The target is a DUF3060 domain-containing protein from an unclassified Acinetobacter.

Target sequence: MTHSQIIISSPDTVASYDCAGRSVNIPAPDSRITLKGSCPMITIAGPNTTVYVESVNKINIYGPNSKVYYQKSTHPSRQVSINAVGPGSAAYKR

Starting nanobody, numbered sequentially along the chain: QVQLVESGGGLAKPGGSLRLSCVATGTSFEIFVMGWYRQAPGKDRELVAEITFDGFITYADSVKGRFTISRDDAKNAVYLQMSDLKSEDTAVYYCNILGTPRRRRPGDIDDYWGQGTRVTVSS

Structure prediction before any mutation:
Amino acid sequence: MTHSQIIISSPDTVASYDCAGRSVNIPAPDSRITLKGSCPMITIAGPNTTVYVESVNKINIYGPNSKVYYQKSTHPSRQVSINAVGPGSAAYKR
Amino acid sequence: QVQLVESGGGLAKPGGSLRLSCVATGTSFEIFVMGWYRQAPGKDRELVAEITFDGFITYADSVKGRFTISRDDAKNAVYLQMSDLKSEDTAVYYCNILGTPRRRRPGDIDDYWGQGTRVTVSS
Repeated sequence: MTHSQIIISSPDTVASYDCAGRSVNIPAPDSRITLKGSCPMITIAGPNTTVYVESVNKINIYGPNSKVYYQKSTHPSRQVSINAVGPGSAAYKR
Repeated sequence: QVQLVESGGGLAKPGGSLRLSCVATGTSFEIFVMGWYRQAPGKDRELVAEITFDGFITYADSVKGRFTISRDDAKNAVYLQMSDLKSEDTAVYYCNILGTPRRRRPGDIDDYWGQGTRVTVSS
């Protein structure tokens, strides 16, 4: 059985999504994505992609030059876990 | 060269109002997120309000119901209407834009900050 997940695969996507507690997988390159609501995990495989997210717990960035800007943790007592692997990738708290 | 030009700060009495404006000059922007942060003496910079390209708005709890953020994409401008001002609102207010200047090839999304405008609320 598959769990509910948001998958954004098209290149050059400029869009917003309400996570509503779902995880997000972004293989899309060259995209600008706004993620609203509670987004427990974000995984970015696409290069040159920028994500703004309101609430997150885990951030995995494999795509080169991809960035995440986040406001807060989904868990008040836990820090956001950041795994920025791709060259030039980073995550920044707003 | 990109510059953020802030205006509208100054002195207000408790219960008063101010309207802050911020305009990006030097070129047009593709704006992803824009907003306002503030820093009071001896405190860390904190988010006041921000608005995304599709109009999603976030306010700090301390200003909800008193402050209203808006944007004008044609002017690359963001505004903060501050009402029912309190002494706790005294701070330097910074405009922030997450975006990119318009170019032949879209670049990376970058973080741009204004120099700040002082707001003082006192009797």

Every structure and binding outcome here comes from computation, not from experimental measurement.

## Variant 1: I31V and L98R

With I31V in CDR1 and L98R in CDR3, the nanobody was predicted to bind much more weakly than the starting design, which remained the template. I31 had no stable contact, while L98 had packed against target Y69 and R94. The variant had no reliable pose, but an arginine beside the target's R94 could bring charge repulsion.

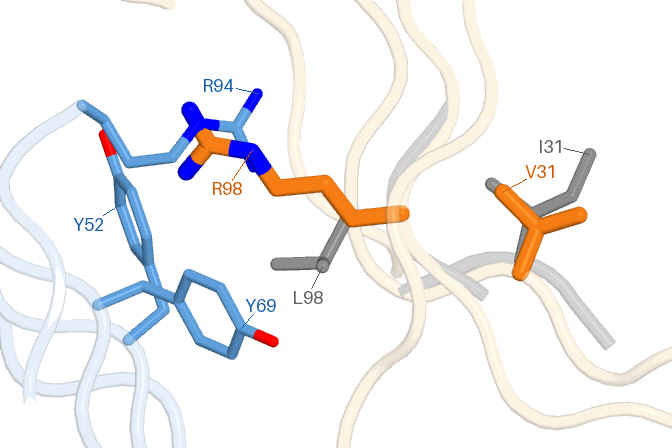
L98R and I31V laid onto the earlier pose near target Y52, Y69 and R94, with old side chains gray, new ones orange and target residues blue. Each close-up shows one of several predicted models, with close polar atoms joined by dashes; the text follows the consensus of the predictions, so the two can differ.

## Variant 2: F56M and T58N

Two CDR2 mutations, F56M and T58N, greatly increased predicted affinity and gave a new template. F56 had rested on target K36 and E54; in a shifted pose, M56 lay against K36 and Y52. T58 had only grazed target Y52, whereas N58 packed on Q71 and hydrogen-bonded to the R94 backbone. A flexible methionine and a longer polar side chain may both fit better, though their effects were not separated.

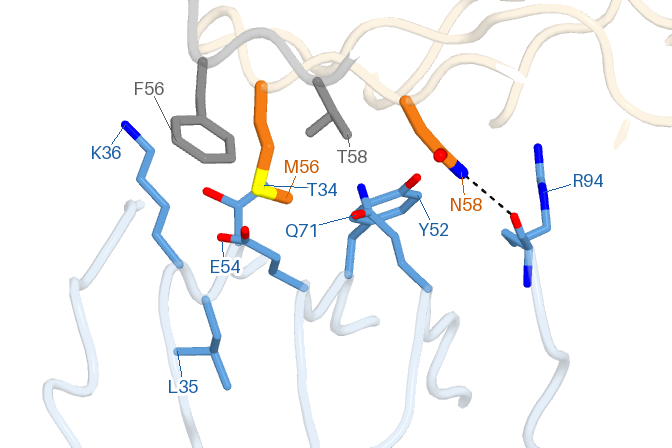
F56M and T58N with target K36, Y52, E54, Q71 and R94.

## Variant 3: D54V and L98V

Combining D54V in CDR2 with L98V was predicted to weaken binding sharply, and both were discarded. D54 had hydrogen-bonded to target S16 and T34 and formed a salt bridge with K36, none of which a valine side chain can do. The shorter V98 might also fall short of target Y69, but no dependable pose emerged to check.

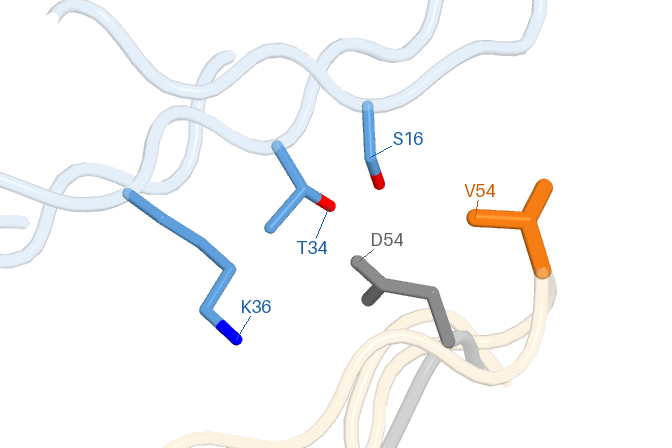
D54V beside target S16, T34 and K36.

## Variant 4: G99A and R103G

G99A and R103G, both in CDR3, made a better predicted binder, which became the template. Neither position held a steady target contact before or after. Elsewhere, binder E30 and R105 gained salt bridges to target R32 and D12, respectively, and framework L47 met target R94, while several contacts with T34 disappeared. Adding or removing glycine changes backbone freedom, so the loop may have settled differently.

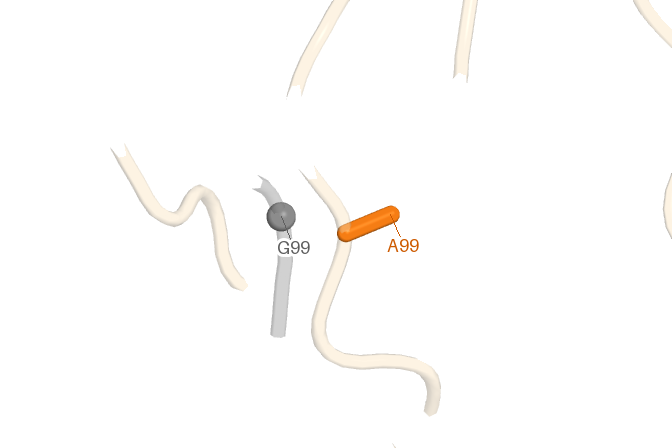
G99A, with no target residue close enough to draw.

## Variant 5: N58S and I109R

Predicted affinity fell steeply with N58S and the CDR3 mutation I109R, so the template stayed. The pose moved, and S58 hydrogen-bonded to target K36 instead of the R94 backbone. I109 had packed on target R32 and T50, but R109 lay against Y92, perhaps displaced by the like charge of R32.

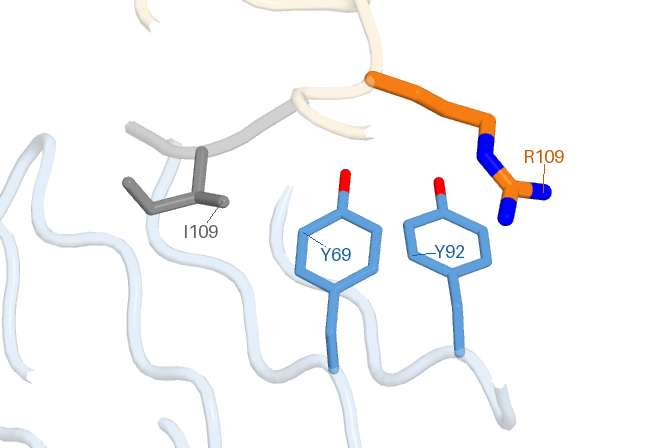
I109R near target Y69 and Y92, with the old binder laid onto the new pose.

## Variant 6: T52S and F53T

The CDR2 pair T52S and F53T was predicted to bind far worse and was dropped. Binder T52 had packed on target Y52, while F53 only brushed A15 and T34. Both mutations remove nonpolar surface, a possible cause, although the variant's pose was too uncertain to say.

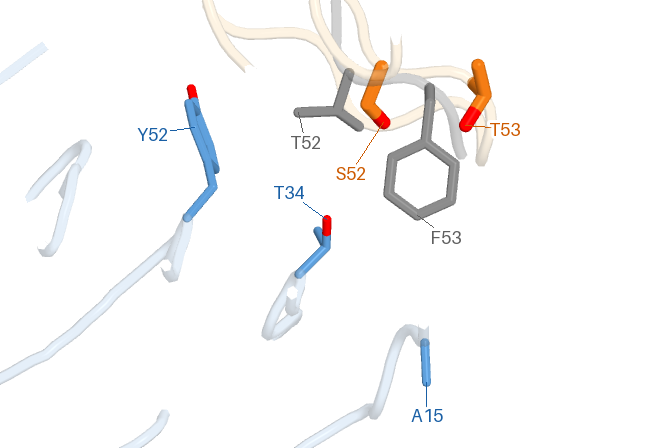
T52S and F53T laid onto the earlier pose near target A15, T34 and Y52.

## Variant 7: E30P and P106Y

E30P in CDR1 and P106Y in CDR3 left predicted affinity about the same and were not adopted. Binder position 30 traded its salt bridge with target R32 for a backbone hydrogen bond. Y106 lost proline's contact with target D12 but kept the packing on V14 and R32 and the backbone hydrogen bond to R32. Neither original side chain appeared essential.

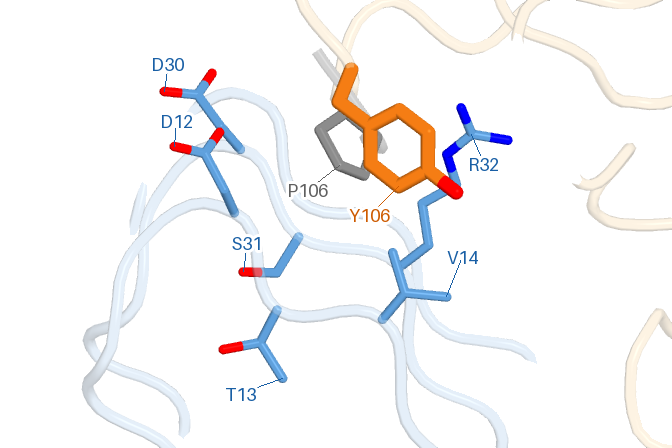
P106Y with target D12, V14 and R32.

## Variant 8: F32Y and P106K

A much poorer predicted binder came from F32Y in CDR1 with P106K, and neither was kept. Y32 preserved phenylalanine's packing on target R32, T50 and Y52 and added hydrogen bonds to the backbone of I33 and Y52. K106 stopped packing on target R32, and binder R105 lost its salt bridge to D12. Burying a hydroxyl, or placing lysine near arginine, may have cost more than the new bonds returned.

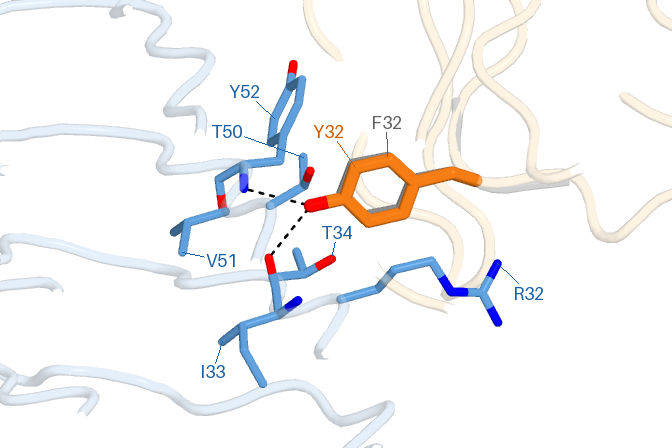
F32Y among target R32, I33, T50 and Y52.

## Variant 9: M56F and N58S

Together, M56F and N58S were predicted to weaken binding severely, leaving the template in place. M56 had fitted against target K36, Y52 and E54, and N58 had reached Q71 and the R94 backbone. No trustworthy pose was found; a rigid ring and a short serine may be unable to reproduce that fit.

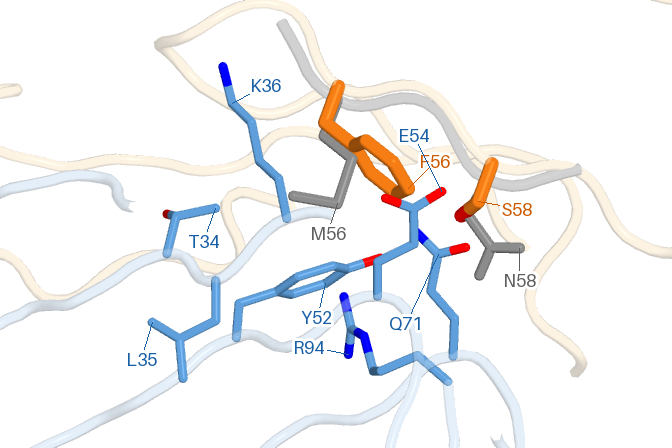
M56F and N58S laid onto the earlier pose near target K36, Y52, E54, Q71 and R94.

## Variant 10: R105V and G107A

In CDR3, R105V and G107A greatly decreased predicted affinity and were rejected. R105 had formed salt bridges with target D12 and D30, whereas V105 made no lasting contact. The G107 backbone had hydrogen-bonded to target D30 and T50, but A107 only skimmed R32. Neighboring P106 and I109 also lost contacts, suggesting that this stretch of loop had loosened.

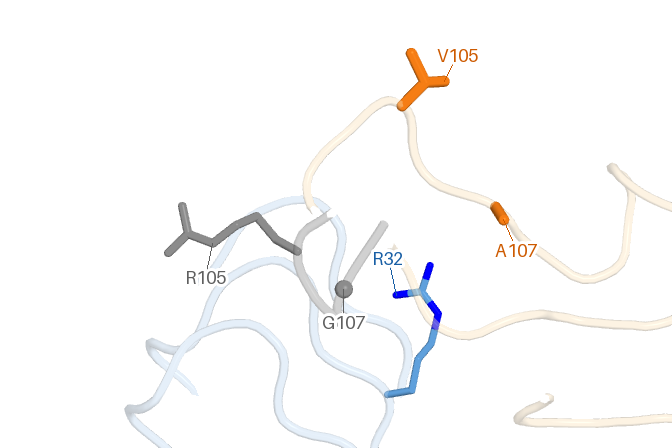
G107A and R105V near target R32, with the old binder laid onto the new pose.

## Variant 11: V33I and N58L

The variant carrying V33I in CDR1 and N58L was predicted to bind worse, so the template held. I33 packed on target Y52 just as valine had. L58 touched target Q71 and R94, but its nonpolar side chain could not hydrogen-bond to the R94 backbone, a plausible source of the loss.

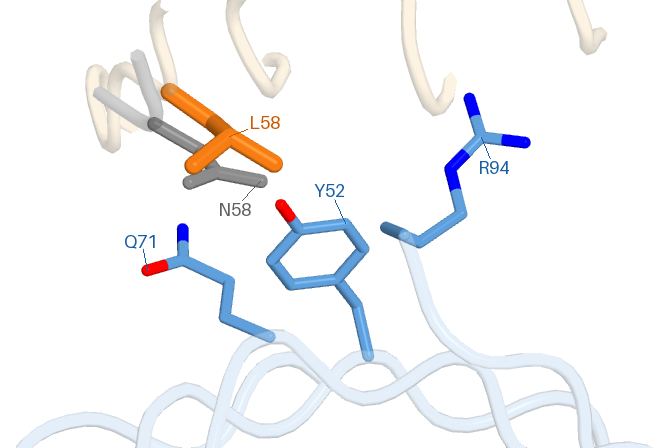
N58L with target Y52, Q71 and R94.

## Variant 12: M56F and A99G

Restoring two starting residues, M56F and A99G, gave a far weaker predicted binder that was set aside. F56 touched the same target residues as methionine (K36, Y52 and E54), and position 99 still had no steady contact. The pose shifted, however, and binder R105 lost its salt bridge to target D12. A stiffer side chain or a more flexible loop could have been responsible.

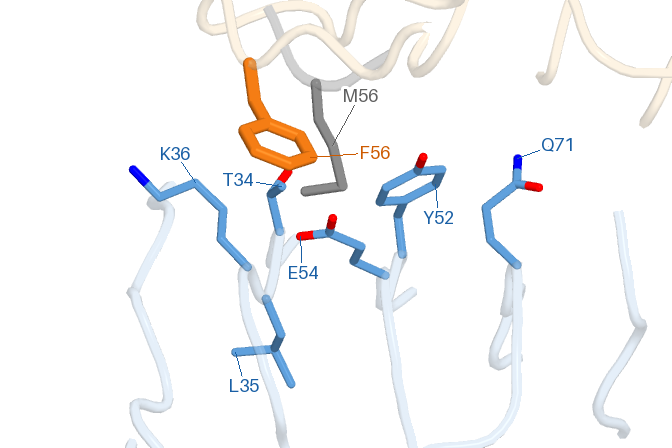
M56F against target K36, Y52 and E54.

## Variant 13: E30D and F53R

With E30D and F53R, predicted binding was essentially unchanged, and the template was retained. The binder's shorter D30 still formed a salt bridge with target R32. R53 gave up phenylalanine's faint contacts with target A15 and T34, suggesting that the ring contributed little.

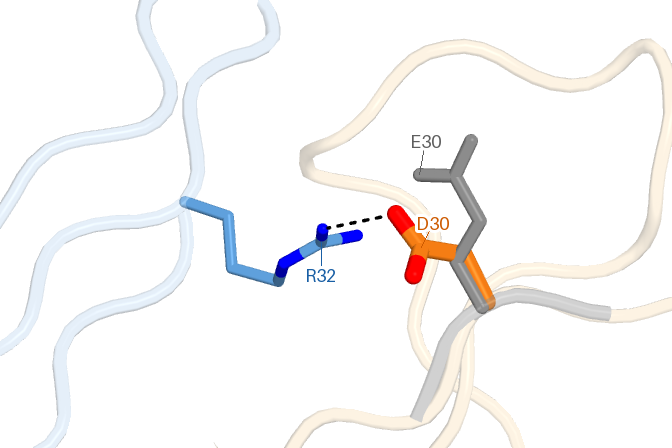
E30D beside target R32.

## Variant 14: M56L and G107S

M56L with G107S was predicted to bind much more weakly and went no further. L56 kept target K36 and Y52 but exchanged E54 for T34. S107 abandoned glycine's hydrogen bonds to target D30 and T50 for contacts with N48, N65 and K67, and binder R105 lost its salt bridge to D12. As with alanine, a side chain at 107 may have disturbed the loop.

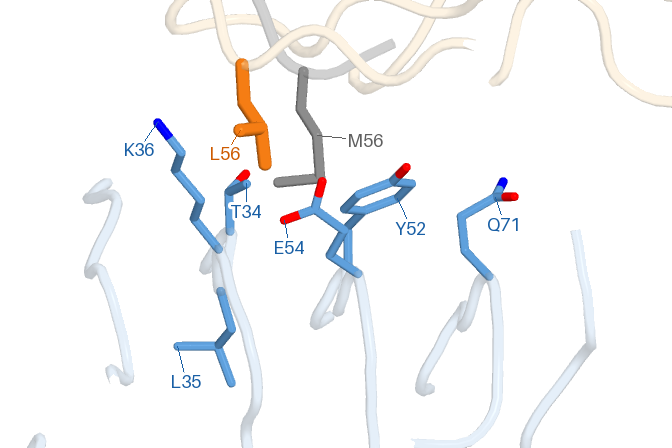
M56L with target T34, K36, Y52 and E54.

## Variant 15: N58L and R105S

Predicted affinity decreased with N58L and R105S, and neither was carried forward. L58 packed on target Y52, E54 and Q71, again without the hydrogen bond to R94. S105 made only glancing contact with target D30 and N48, in place of arginine's salt bridges. Either loss of polar pairing could explain the decline.

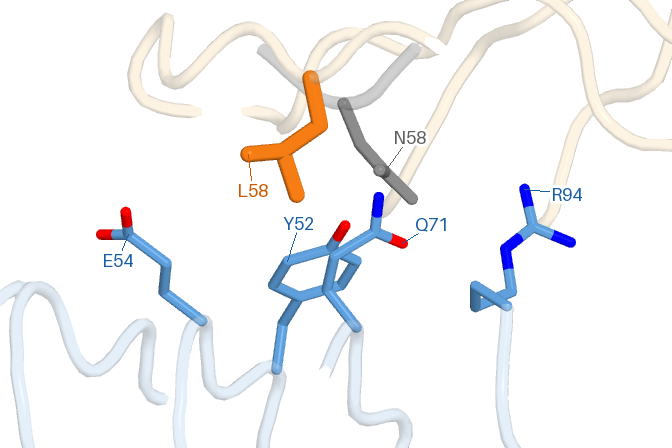
N58L near target Y52, E54, Q71 and R94.

## Variant 16: V33I and L98I

The conservative pair V33I and L98I was predicted to bind about as well as the template, which stayed. I33 reached target Y69 as well as Y52, while I98 touched Y69 more lightly than leucine had, so the changes may have balanced. This tolerance of V33I points toward N58L as the problem in variant 11.

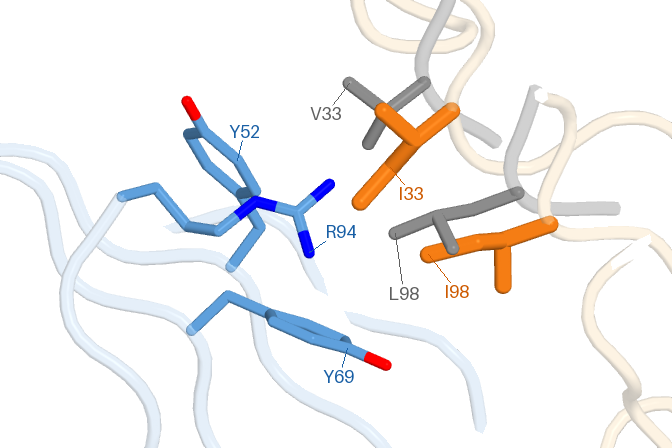
V33I and L98I with target Y52, Y69 and R94.

## Variant 17: F53L and I109L

F53L and I109L produced a far poorer predicted binder and were discarded. Position 53 remained marginal, now grazing target V14 and R32. L109 kept target T50 but left R32 for Y69, and binder T100 lost its hydrogen bond to R32. Since position 53 had tolerated arginine, the altered branching at 109 is the likelier cause.

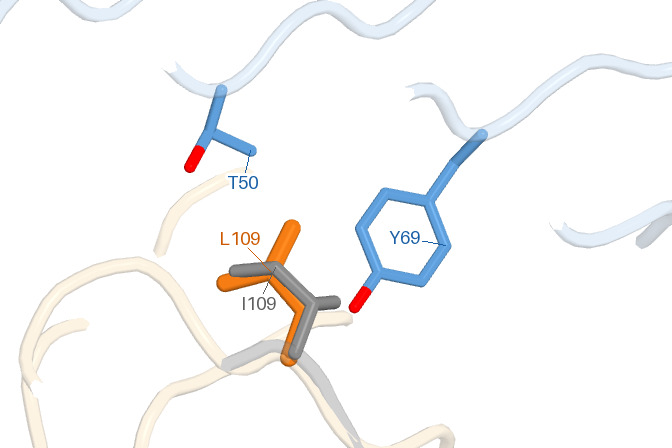
I109L near target T50 and Y69, with the old binder laid onto the new pose.

## Variant 18: N58R and T100I

N58R with the CDR3 mutation T100I was predicted to weaken binding, so the template stood. R58 kept both the packing on target Q71 and the hydrogen bond to the R94 backbone. I100 replaced threonine's hydrogen bond to target R32 with packing, and binder R105 lost its salt bridge to D12. Those losses, or the added positive charge near R94, may account for the drop.

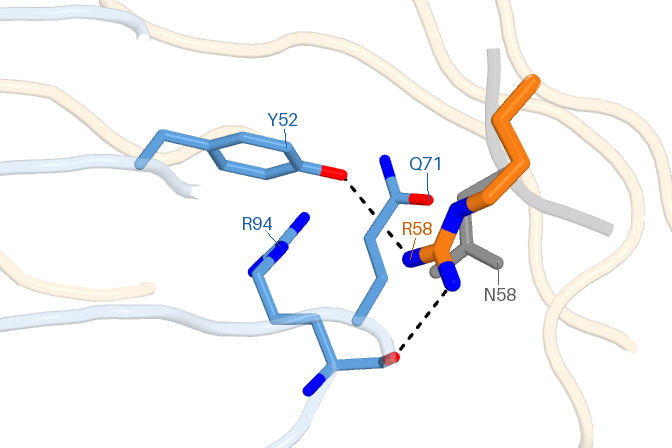
N58R with target Y52, Q71 and R94.

## What this target wants

The best design was variant 4, carrying F56M, T58N, G99A and R103G, and it was predicted to bind far more tightly than the start.

Its sequence: QVQLVESGGGLAKPGGSLRLSCVATGTSFEIFVMGWYRQAPGKDRELVAEITFDGMINYADSVKGRFTISRDDAKNAVYLQMSDLKSEDTAVYYCNILATPRGRRPGDIDDYWGQGTRVTVSS

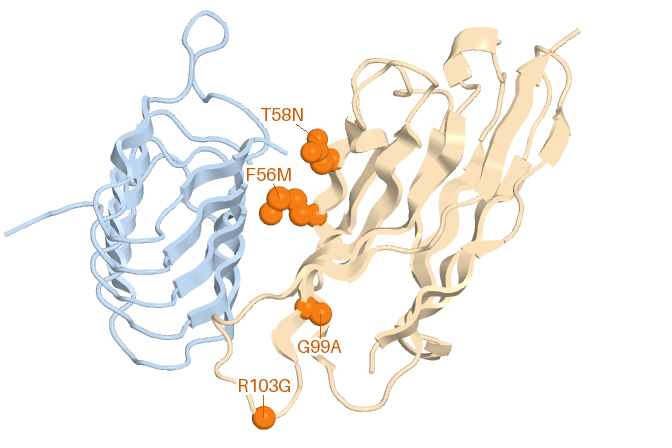
The whole final complex, with the target pale blue, the binder pale orange and side chains that differ from the start as orange spheres.

Mutations always came in pairs, so preferences at single positions are inferences. The predictions favor covering target Y52 with binder F32, V33 (or isoleucine), T52 and a flexible M56, with leucine or isoleucine at 98 near target Y69. Around that center, they favor matched polar groups: binder D54 for target S16 and K36, Y37 and E50 for R94 (neither was varied), and N58 for the R94 backbone.

In CDR3, they favor R105 facing the target's acidic D12 and D30, glycine at 107 for close backbone hydrogen bonding, and T100 and I109 against target R32, supported by the A99 and G103 pair. Binder positions 30 and 53 look more permissive, and 106 accepted tyrosine.

The predictions argue against positive charges at binder positions 98, 106 and 109, near the target's arginines, and against nonpolar replacements for the polar side chains at 54, 58, 100 and 105. Even modest changes such as F32Y, M56L, G107A and I109L appeared only in much weaker predicted binders.